The target is the nucleotidyltransferase substrate binding protein from Pasteurella atlantica.

Target sequence: MENLKNTRFKQRLENFEKAFLQLQKAVSRADELDDLSKEGLIQRFEYTFELAWKTLKDYLESEGEITTSPRQVLKQAFKMNLLDNGELWITMLDKRNLMAHTYNEDYFKQVFESIVNQYFEQIEKLYIQLKEFR

Starting minibinder sequence: SENEELQLILESIVFNIDAVIMALKAIRIDLDDLARFYEKKGEEEKAKEVKEEVKEVEKLIKILEKLEKKYSKRLKEVRKKVKKERKERKKQ

Modelled complex:
């Protein structure tokens, strides 16, 4: 029923919040991290990103929108003005598997910098907006 | 309708399986952090033991992902039936 879908959204949002806060702590210390700690930040970003789009999916379902893929979720959320940079979210989605496979030191560094300087801000904006629907 | 009730059950099953998968992924990250902690301390044997535990968590995730895929397919089929039933009622 409608109440069950709203409950699912709220449950996912609580987990997204926990993941976001851990990622936020890591990002706030980005300049202090050694290479092993940077690996942990990347892993926490990947997990937080997955929770972000799944929380969006649960929200959309609570509003009556059924989606069948992460890309469809992001496109619908952009159409509904929940995301202000839909192209960047699609970029994050397309590159999420590549983040798990470091090919060389330059690519690892590029991924880390993209998370800290671009991707985290997008996650943060989404979290703040979804928190208001709680 | 019978199909509408089935849809609600399948939606709950899929959601709860996915919630467990996400919790296991969180455990995997925490275990990876623990292994890194031991590596930094020079406790290589303890790090190795934790990495074996990570492998066991990964096996559980794969088992649950297979189950989730099975029920997600069933849910998709039932949603089509419910949509057709609602369209037919609308014509009456």
């Amino acid at each position: 029923m409608e109440n069950l879908k709203n409950t699912r959204f709220k449950q996912r949002l609580e987990n997204f919040e926990k993941a976001f806060l851990q990622l936020q702590k890591a990002v706030s210390r980005a300049d202090e991290l050694d290479d092993l700690s940077k690996e942990g930040l990347i892993q926490r970003f990947e997990y937080t990103f997955e929770l972000a789009w799944k929380t969006l999916k649960d929200y959309l379902e609570s509003e009556g929108e059924i989606t069948t893929s992460p890309r469809q979720v992001l496109k619908q959320a952009f159409k509904m003005n929940l995301l202000d940079n839909g192209e960047l979210w699609i970029t994050m989605l397309d590159k999420r598997n590549l983040m798990a496979h470091t090919y060389n030191e330059d690519y690892f560094k590029q991924v880390f910098e993209s998370i800290v300087n671009q991707y985290f801000e997008q996650i943060e904006k989404l979290y703040i907006q979804l928190k208001e629907f709680r | 309708s019978e199909n509408e009730e089935l849809q609600l059950i399948l939606e709950s099953i899929v959601f709860n399986i996915d919630a467990v998968i996400m919790a296991l992924k969180a455990i995997r990250i925490d275990l990876d952090d623990l292994a890194r902690f031991y590596e930094k301390k020079g406790e290589e044997e303890k790090a190795k033991e934790v990495k074996e535990e990570v492998k066991e968590v990964e096996k559980l995730i794969k088992i649950l992902e297979k189950l989730e895929k099975k029920y997600s397919k069933r849910l998709k089929e039932v949603r089509k039936k419910v949509k057709k039933e609602r369209k037919e009622r609308k014509k009456q």

All structures here are computed models, and the effects on binding are predictions that no experiment has checked.

The first mutant, Phe15Ile/Ile29Ala, is predicted to diminish binding relative to the starting design. Both positions lie on the binder's first helix, where Phe15 rests against the target's Arg8, Gln11 and Arg12, and Ile29 against its Gln43, Arg44 and Tyr47. Shrinking both side chains plausibly costs packing in two places, but the mutant cannot be placed reliably on the target, so its contacts are unknown. The starting design remains the incumbent, the best so far and the parent of the next mutant.

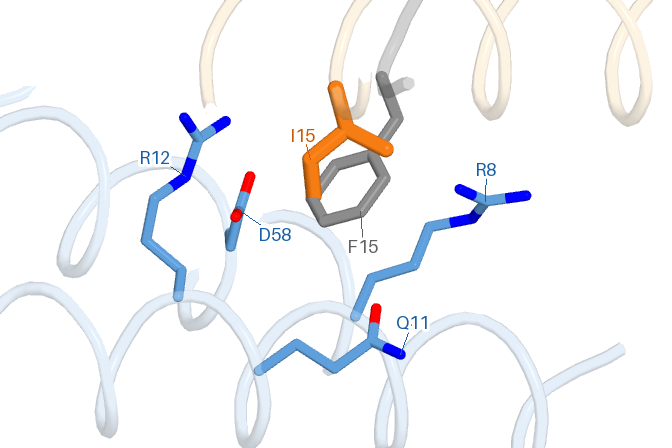
Phe15Ile near target Arg8, Gln11, Arg12 and Asp58, with the old side chain gray, the new one orange and target residues blue. Dashes in these pictures mark polar contacts in a single prediction; a bond that most other predictions lack is treated as absent in the text.

Phe15Leu/Arg36Lys also ranks worse and is set aside. Besides removing the ring at position 15, it replaces the binder's Arg36, which lies against target Leu36 and hydrogen bonds to target Gln43. Lysine keeps the charge but has less reach and fewer hydrogen bond donors. No dependable bound arrangement emerges, and either substitution could be responsible.

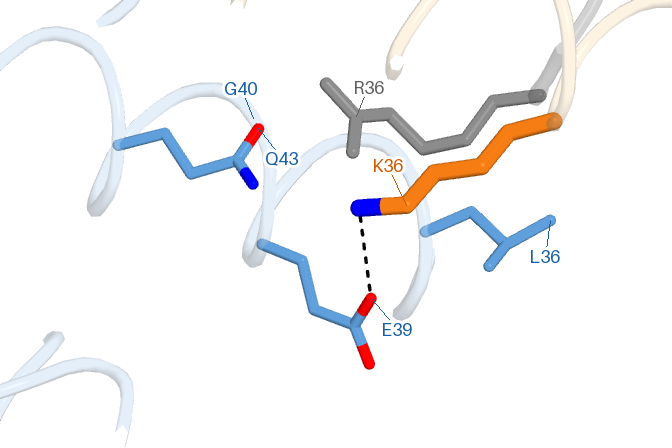
Arg36Lys beside the target's Leu36, Glu39, Gly40 and Gln43.

Phe15Tyr/Ala19Asn is predicted to boost binding. Tyrosine preserves the ring's contact with target Arg8 and adds hydrogen bonds to that residue's backbone and to target Gln11. One turn along the binder helix, Ala19 has no consistent partner, and its replacement only grazes target Arg12. The new hydroxyl, well suited to such polar surroundings, is the likelier source of the gain, though the substitutions are not tested separately. Both pass into the new incumbent.

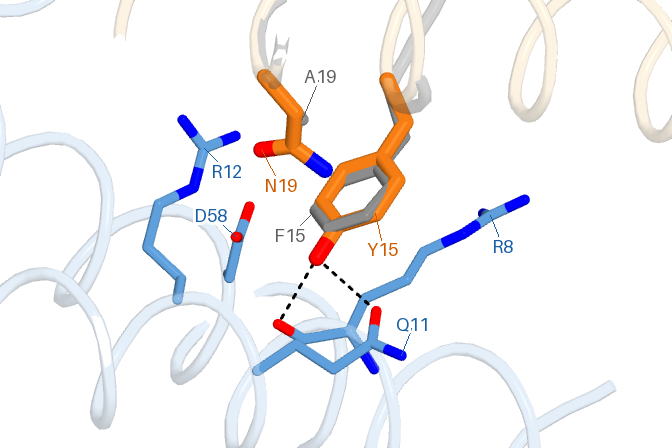
Phe15Tyr/Ala19Asn with target Arg8, Gln11, Arg12 and Asp58.

Tyr15Phe/Asp33Glu brings a predicted loss and is dropped. The restored phenylalanine leans on the target's Arg8 and Arg12 but lacks the tyrosine's hydrogen bonds. Binder Glu33 keeps the salt bridge that aspartate makes with target Arg44, and binder Glu11 gains one with target Arg8. The result fits a useful role for the hydroxyl, although the longer acid at position 33 may carry its own cost.

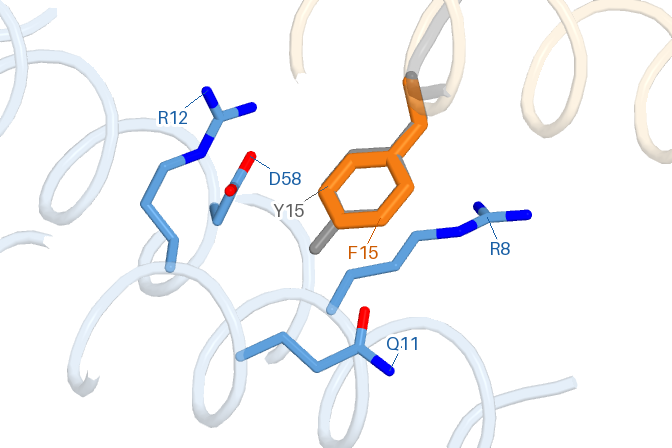
Tyr15Phe among the target's Arg8, Gln11, Arg12 and Asp58.

Ala26Met/Lys40Arg is predicted to be tolerated, ranking about level with the incumbent. Methionine touches target Tyr47, as the much smaller alanine already does. Toward the end of the first helix, arginine retains the lysine's salt bridge to target Asp34 and hydrogen bond to target Ser37, but not its contact with target Leu36. Neither larger side chain finds a new partner, and neither is adopted.

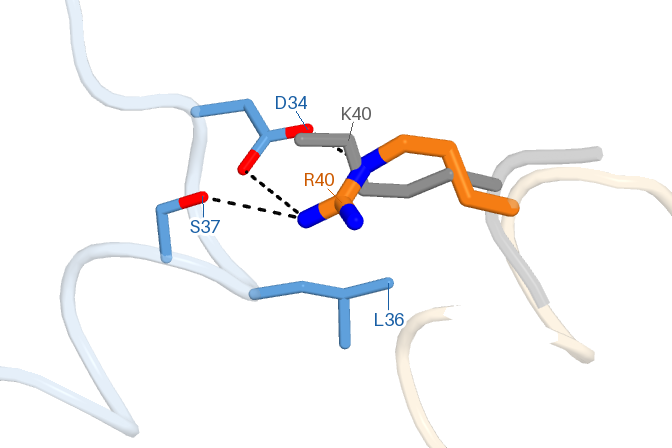
Lys40Arg next to target Asp34, Leu36 and Ser37.

With Lys25Val/Asp30Gln, predicted binding is much weaker. In the incumbent, binder Lys25 pairs with target Glu50, and binder Asp30 with target Arg44. Valine keeps only the lysine's contact with target Tyr47, glutamine hardly reaches Arg44, and the binder shifts on the target. The two salt bridges may therefore help hold the helix in register. The incumbent keeps both charges.

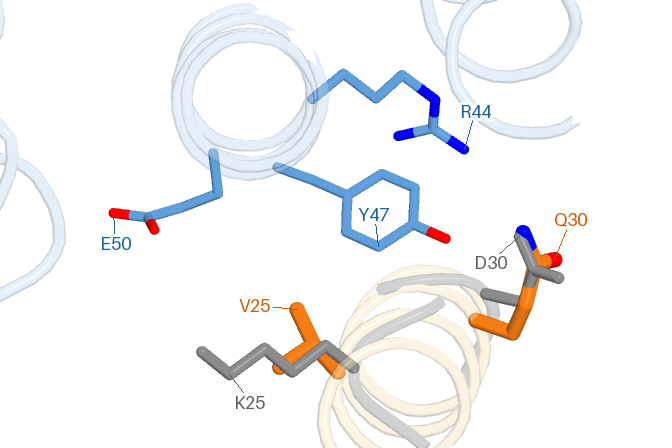
Lys25Val/Asp30Gln facing the target's Arg44, Tyr47 and Glu50.

Met22Phe/Ala26Gln is predicted to be severely damaging and is discarded. The binder's Met22 nestles among target Tyr47, Glu50, Leu51 and Lys54, with binder Ala26 also against Tyr47. A rigid ring and a longer polar neighbor may fit this patch poorly, but the model gives no trustworthy placement in which to check that idea.

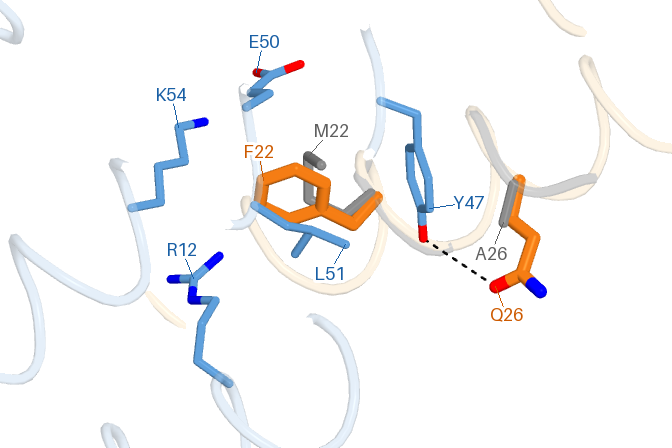
Met22Phe/Ala26Gln with target Arg12, Tyr47, Glu50, Leu51 and Lys54.

Asp18Gln/Arg36His ranks far worse, so the incumbent stands. Binder Asp18 forms salt bridges with both Arg12 and Lys54 of the target, which a neutral amide cannot do. Histidine is shorter than arginine and may fail to reach target Leu36 and Gln43. These are inferences from the incumbent's contacts, since the mutant's position on the target is uncertain.

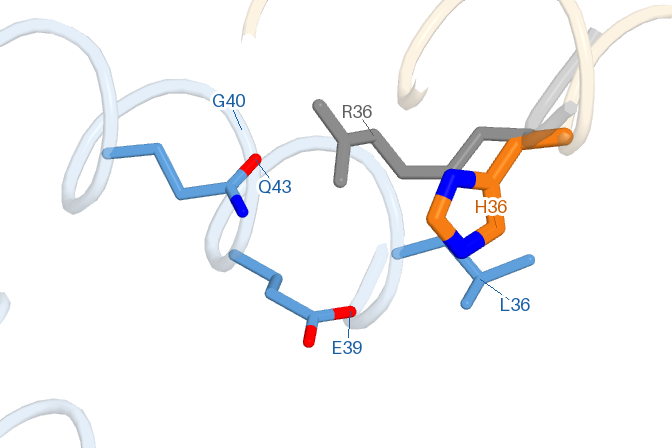
Arg36His, laid onto the earlier design's pose, near target Leu36, Glu39, Gly40 and Gln43.

Glu11Asp/Asp32Asn yields a predicted gain. Binder Glu11 only skims the target's Lys5 and Arg8, whereas the shorter aspartate forms a salt bridge with Arg8, despite lying near the negative charge of target Glu61. Binder Asn32 stays against target Gln43 without the aspartate's hydrogen bond, and binder Tyr15 loses its bond to target Gln11. A better placed charge at position 11 may outweigh those losses, though removing the charge at 32 could also contribute. This mutant becomes the incumbent.

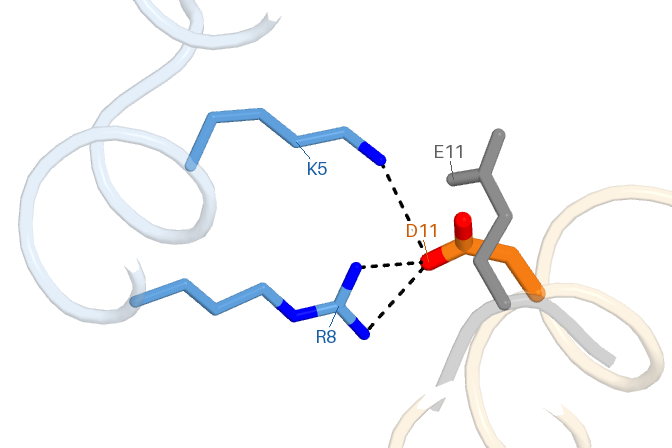
Glu11Asp beside the target's Lys5 and Arg8.

Leu8Ile/Leu34Lys is predicted to be advantageous, and both substitutions are carried forward. The two positions belong to the binder's first helix, yet neither holds a persistent contact with the target in the parent or the mutant. The contacts do not explain this gain.

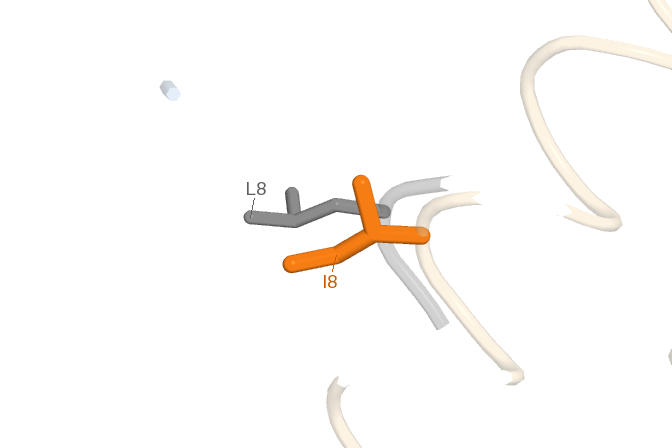
Leu8Ile, with no target residue close enough to be drawn.

Tyr15Leu/Met22Arg produces a large predicted loss and is not kept. In the present incumbent, Tyr15 lies against target Arg8 and Arg12 and hydrogen bonds to target Asp58. Leucine offers neither ring nor hydroxyl. Arginine at 22 would bring a positive charge to the spot where methionine meets target Leu51 and Lys54. Either change could hurt, and the complex is modeled too uncertainly to show how.

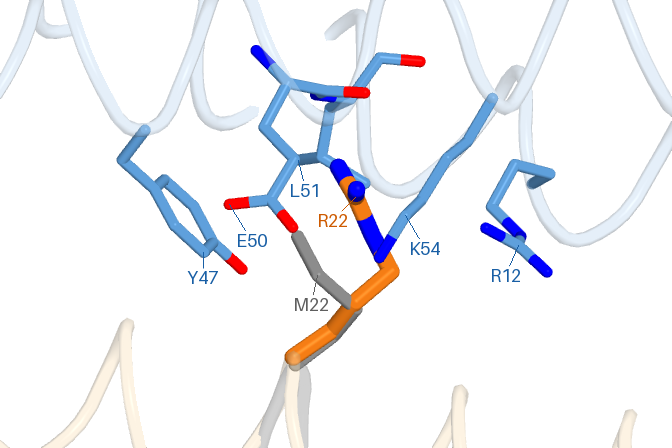
Met22Arg, superimposed on the earlier design's pose, with target Arg12, Tyr47, Glu50, Leu51 and Lys54.

Asp11Ala/Met22Phe is predicted to diminish binding sharply, leaving the incumbent in place. Alanine gives up the salt bridge to target Arg8. Phenylalanine reaches the same target residues as methionine and shows a backbone hydrogen bond with Tyr47, but binder Tyr15 loses its bond to target Asp58, and binder Asp18 no longer packs against target Lys54. The ring may unsettle its neighbors, an effect that cannot be separated from the missing charge.

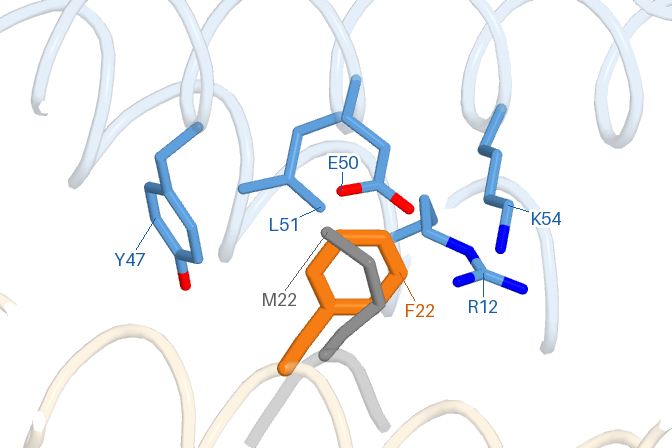
Met22Phe amid the target's Arg12, Tyr47, Glu50, Leu51 and Lys54.

For Asp18Phe/Arg79Leu, predicted binding is far weaker. Phenylalanine lies across target Arg12, Glu50 and Lys54 but forfeits the aspartate's salt bridges. On the binder's second helix, Arg79 rests on target Ile66, which leucine scarcely reaches. Elsewhere, binder Asn19 gains a hydrogen bond to target Arg12 and binder Lys76 meets target Thr68, while binder Tyr15 loses its bond to target Asp58 and binder Met22 leaves Lys54. The new contacts appear to be poor compensation, and the mutant is rejected.

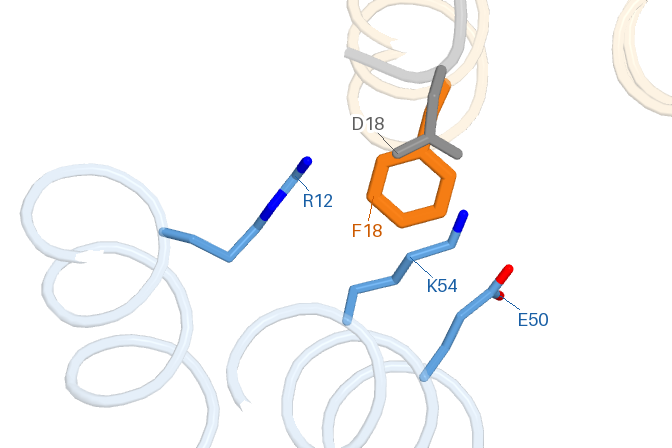
Asp18Phe with target Arg12, Glu50 and Lys54.

Asp11Ala/Asn32Ile ranks far worse than the incumbent and goes no further. The salt bridge to target Arg8 again disappears, and isoleucine makes only faint contact with target Gln43, where asparagine packs. A backbone hydrogen bond gained between binder Met22 and target Tyr47 does not rescue it. Two heavy predicted losses now share Asp11Ala, which points to the acid's importance without isolating it.

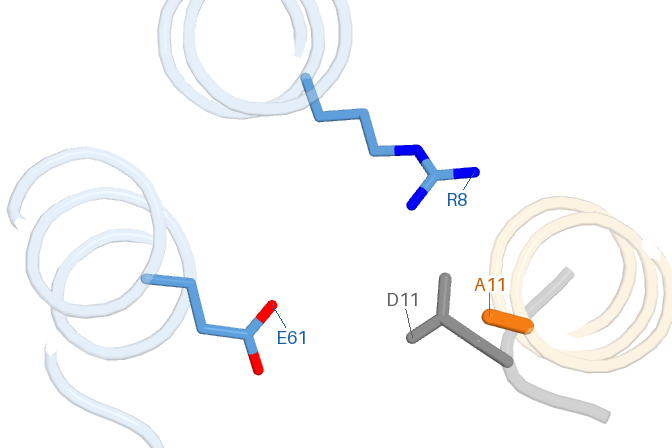
Asp11Ala near the target's Arg8 and Glu61.

Met22Asp/Ala26Leu is predicted to be damaging and is not retained. Aspartate trades the methionine's packing for salt bridges with target Arg12 and Lys54, while coming close to the like charge of target Glu50. Leucine keeps the alanine's contact with target Tyr47, and binder Tyr15 loses its bond to target Asp58. New ion pairs apparently need not help when they come with repulsion and lost nonpolar contact.

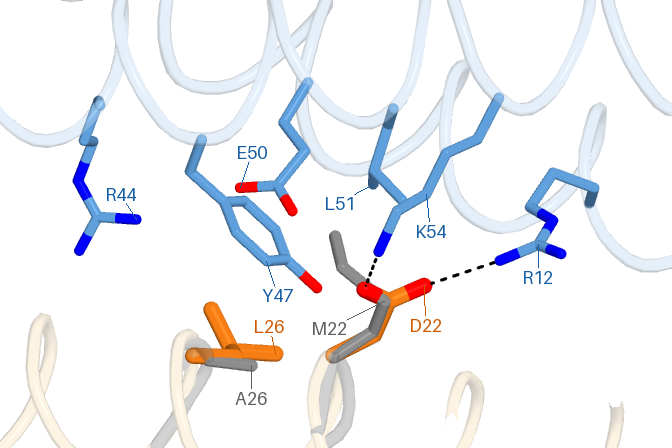
Met22Asp/Ala26Leu opposite target Arg12, Arg44, Tyr47, Glu50, Leu51 and Lys54.

Asp18Tyr/Lys25Met gives a steep predicted loss, and the incumbent is unchanged. Tyrosine contacts target Arg12 and Lys54 and hydrogen bonds to target Glu50, but cannot reproduce the aspartate's charge pairing. Methionine stays on target Tyr47 without the lysine's salt bridge to Glu50. Among other changes, binder Asp30 loses its bridge to target Arg44, which now has the binder's positive Arg36 nearby. The disruption seems to spread along the helix.

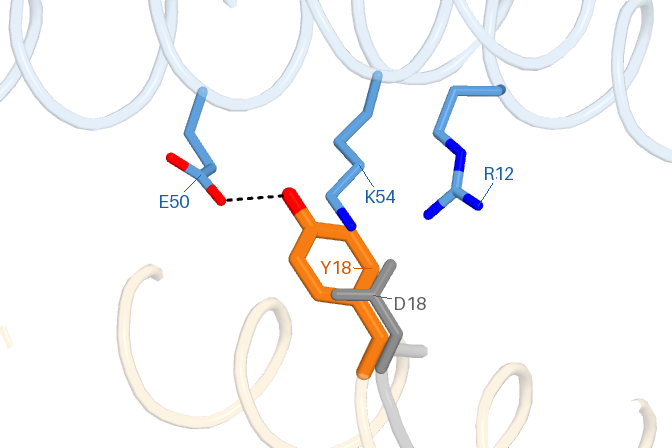
Asp18Tyr alongside the target's Arg12, Glu50 and Lys54.

Met22Trp/Arg36Trp is predicted to diminish binding greatly and is also discarded. Bulky, rigid indoles replace two flexible side chains, one seated by target Tyr47 and Leu51, the other by target Leu36 and Gln43. Crowding is a reasonable guess, but no credible binding geometry is available to support it.

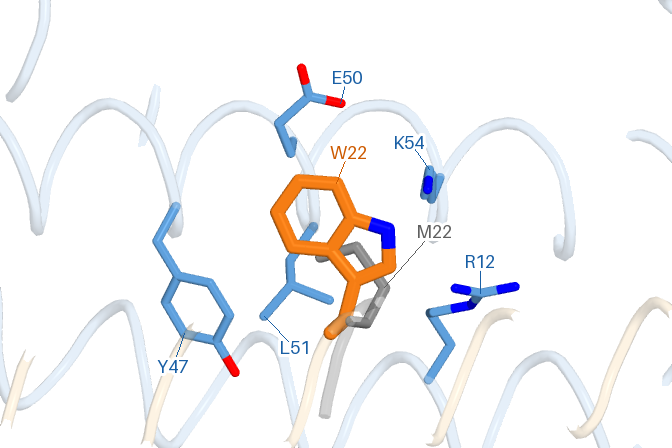
Met22Trp with target Arg12, Tyr47, Glu50, Leu51 and Lys54.

The best design overall is thus the incumbent carrying Leu8Ile/Glu11Asp/Phe15Tyr/Ala19Asn/Asp32Asn/Leu34Lys. It ranks far better than the starting design, and its interface is predicted with confidence.

Final sequence: SENEELQIILDSIVYNIDNVIMALKAIRIDLNDKARFYEKKGEEEKAKEVKEEVKEVEKLIKILEKLEKKYSKRLKEVRKKVKKERKERKKQ

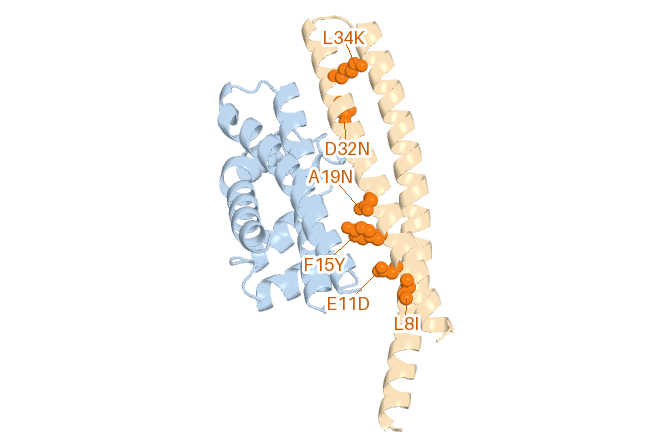
The whole final complex, with the target pale blue, the binder pale orange and side chains that differ from the start as orange spheres.

For this target, the predictions favor a binder helix that surrounds a compact nonpolar patch with complementary charges. On the acidic side, that means Asp11 for target Arg8, Asp18 for target Arg12 and Lys54, and Asp30 and Asp33 for target Arg44. The binder's Lys25 and Lys40 answer the target's Glu50 and Asp34, respectively. Position 15 does best with tyrosine, which can both pack against arginines and form a hydrogen bond.

Around target Tyr47, the favored binder residues are a flexible Met22, a hydrophobic Ile29 and Ala26, where methionine also appears tolerated. Binder Asn32 and Arg36 cover target Gln43, and binder Arg79 adds a contact with target Ile66 from the second helix.

The predictions argue against removing the charges at binder positions 11, 18, 25 and 30, placing aliphatic residues at 15, putting aromatic or charged residues at 22, or replacing Arg36. Because the substitutions all come in pairs, each of these preferences is an inference, firmest where different mutants agree. Modest changes that preserve the packing and refine the polar contacts fare better in these models than added bulk.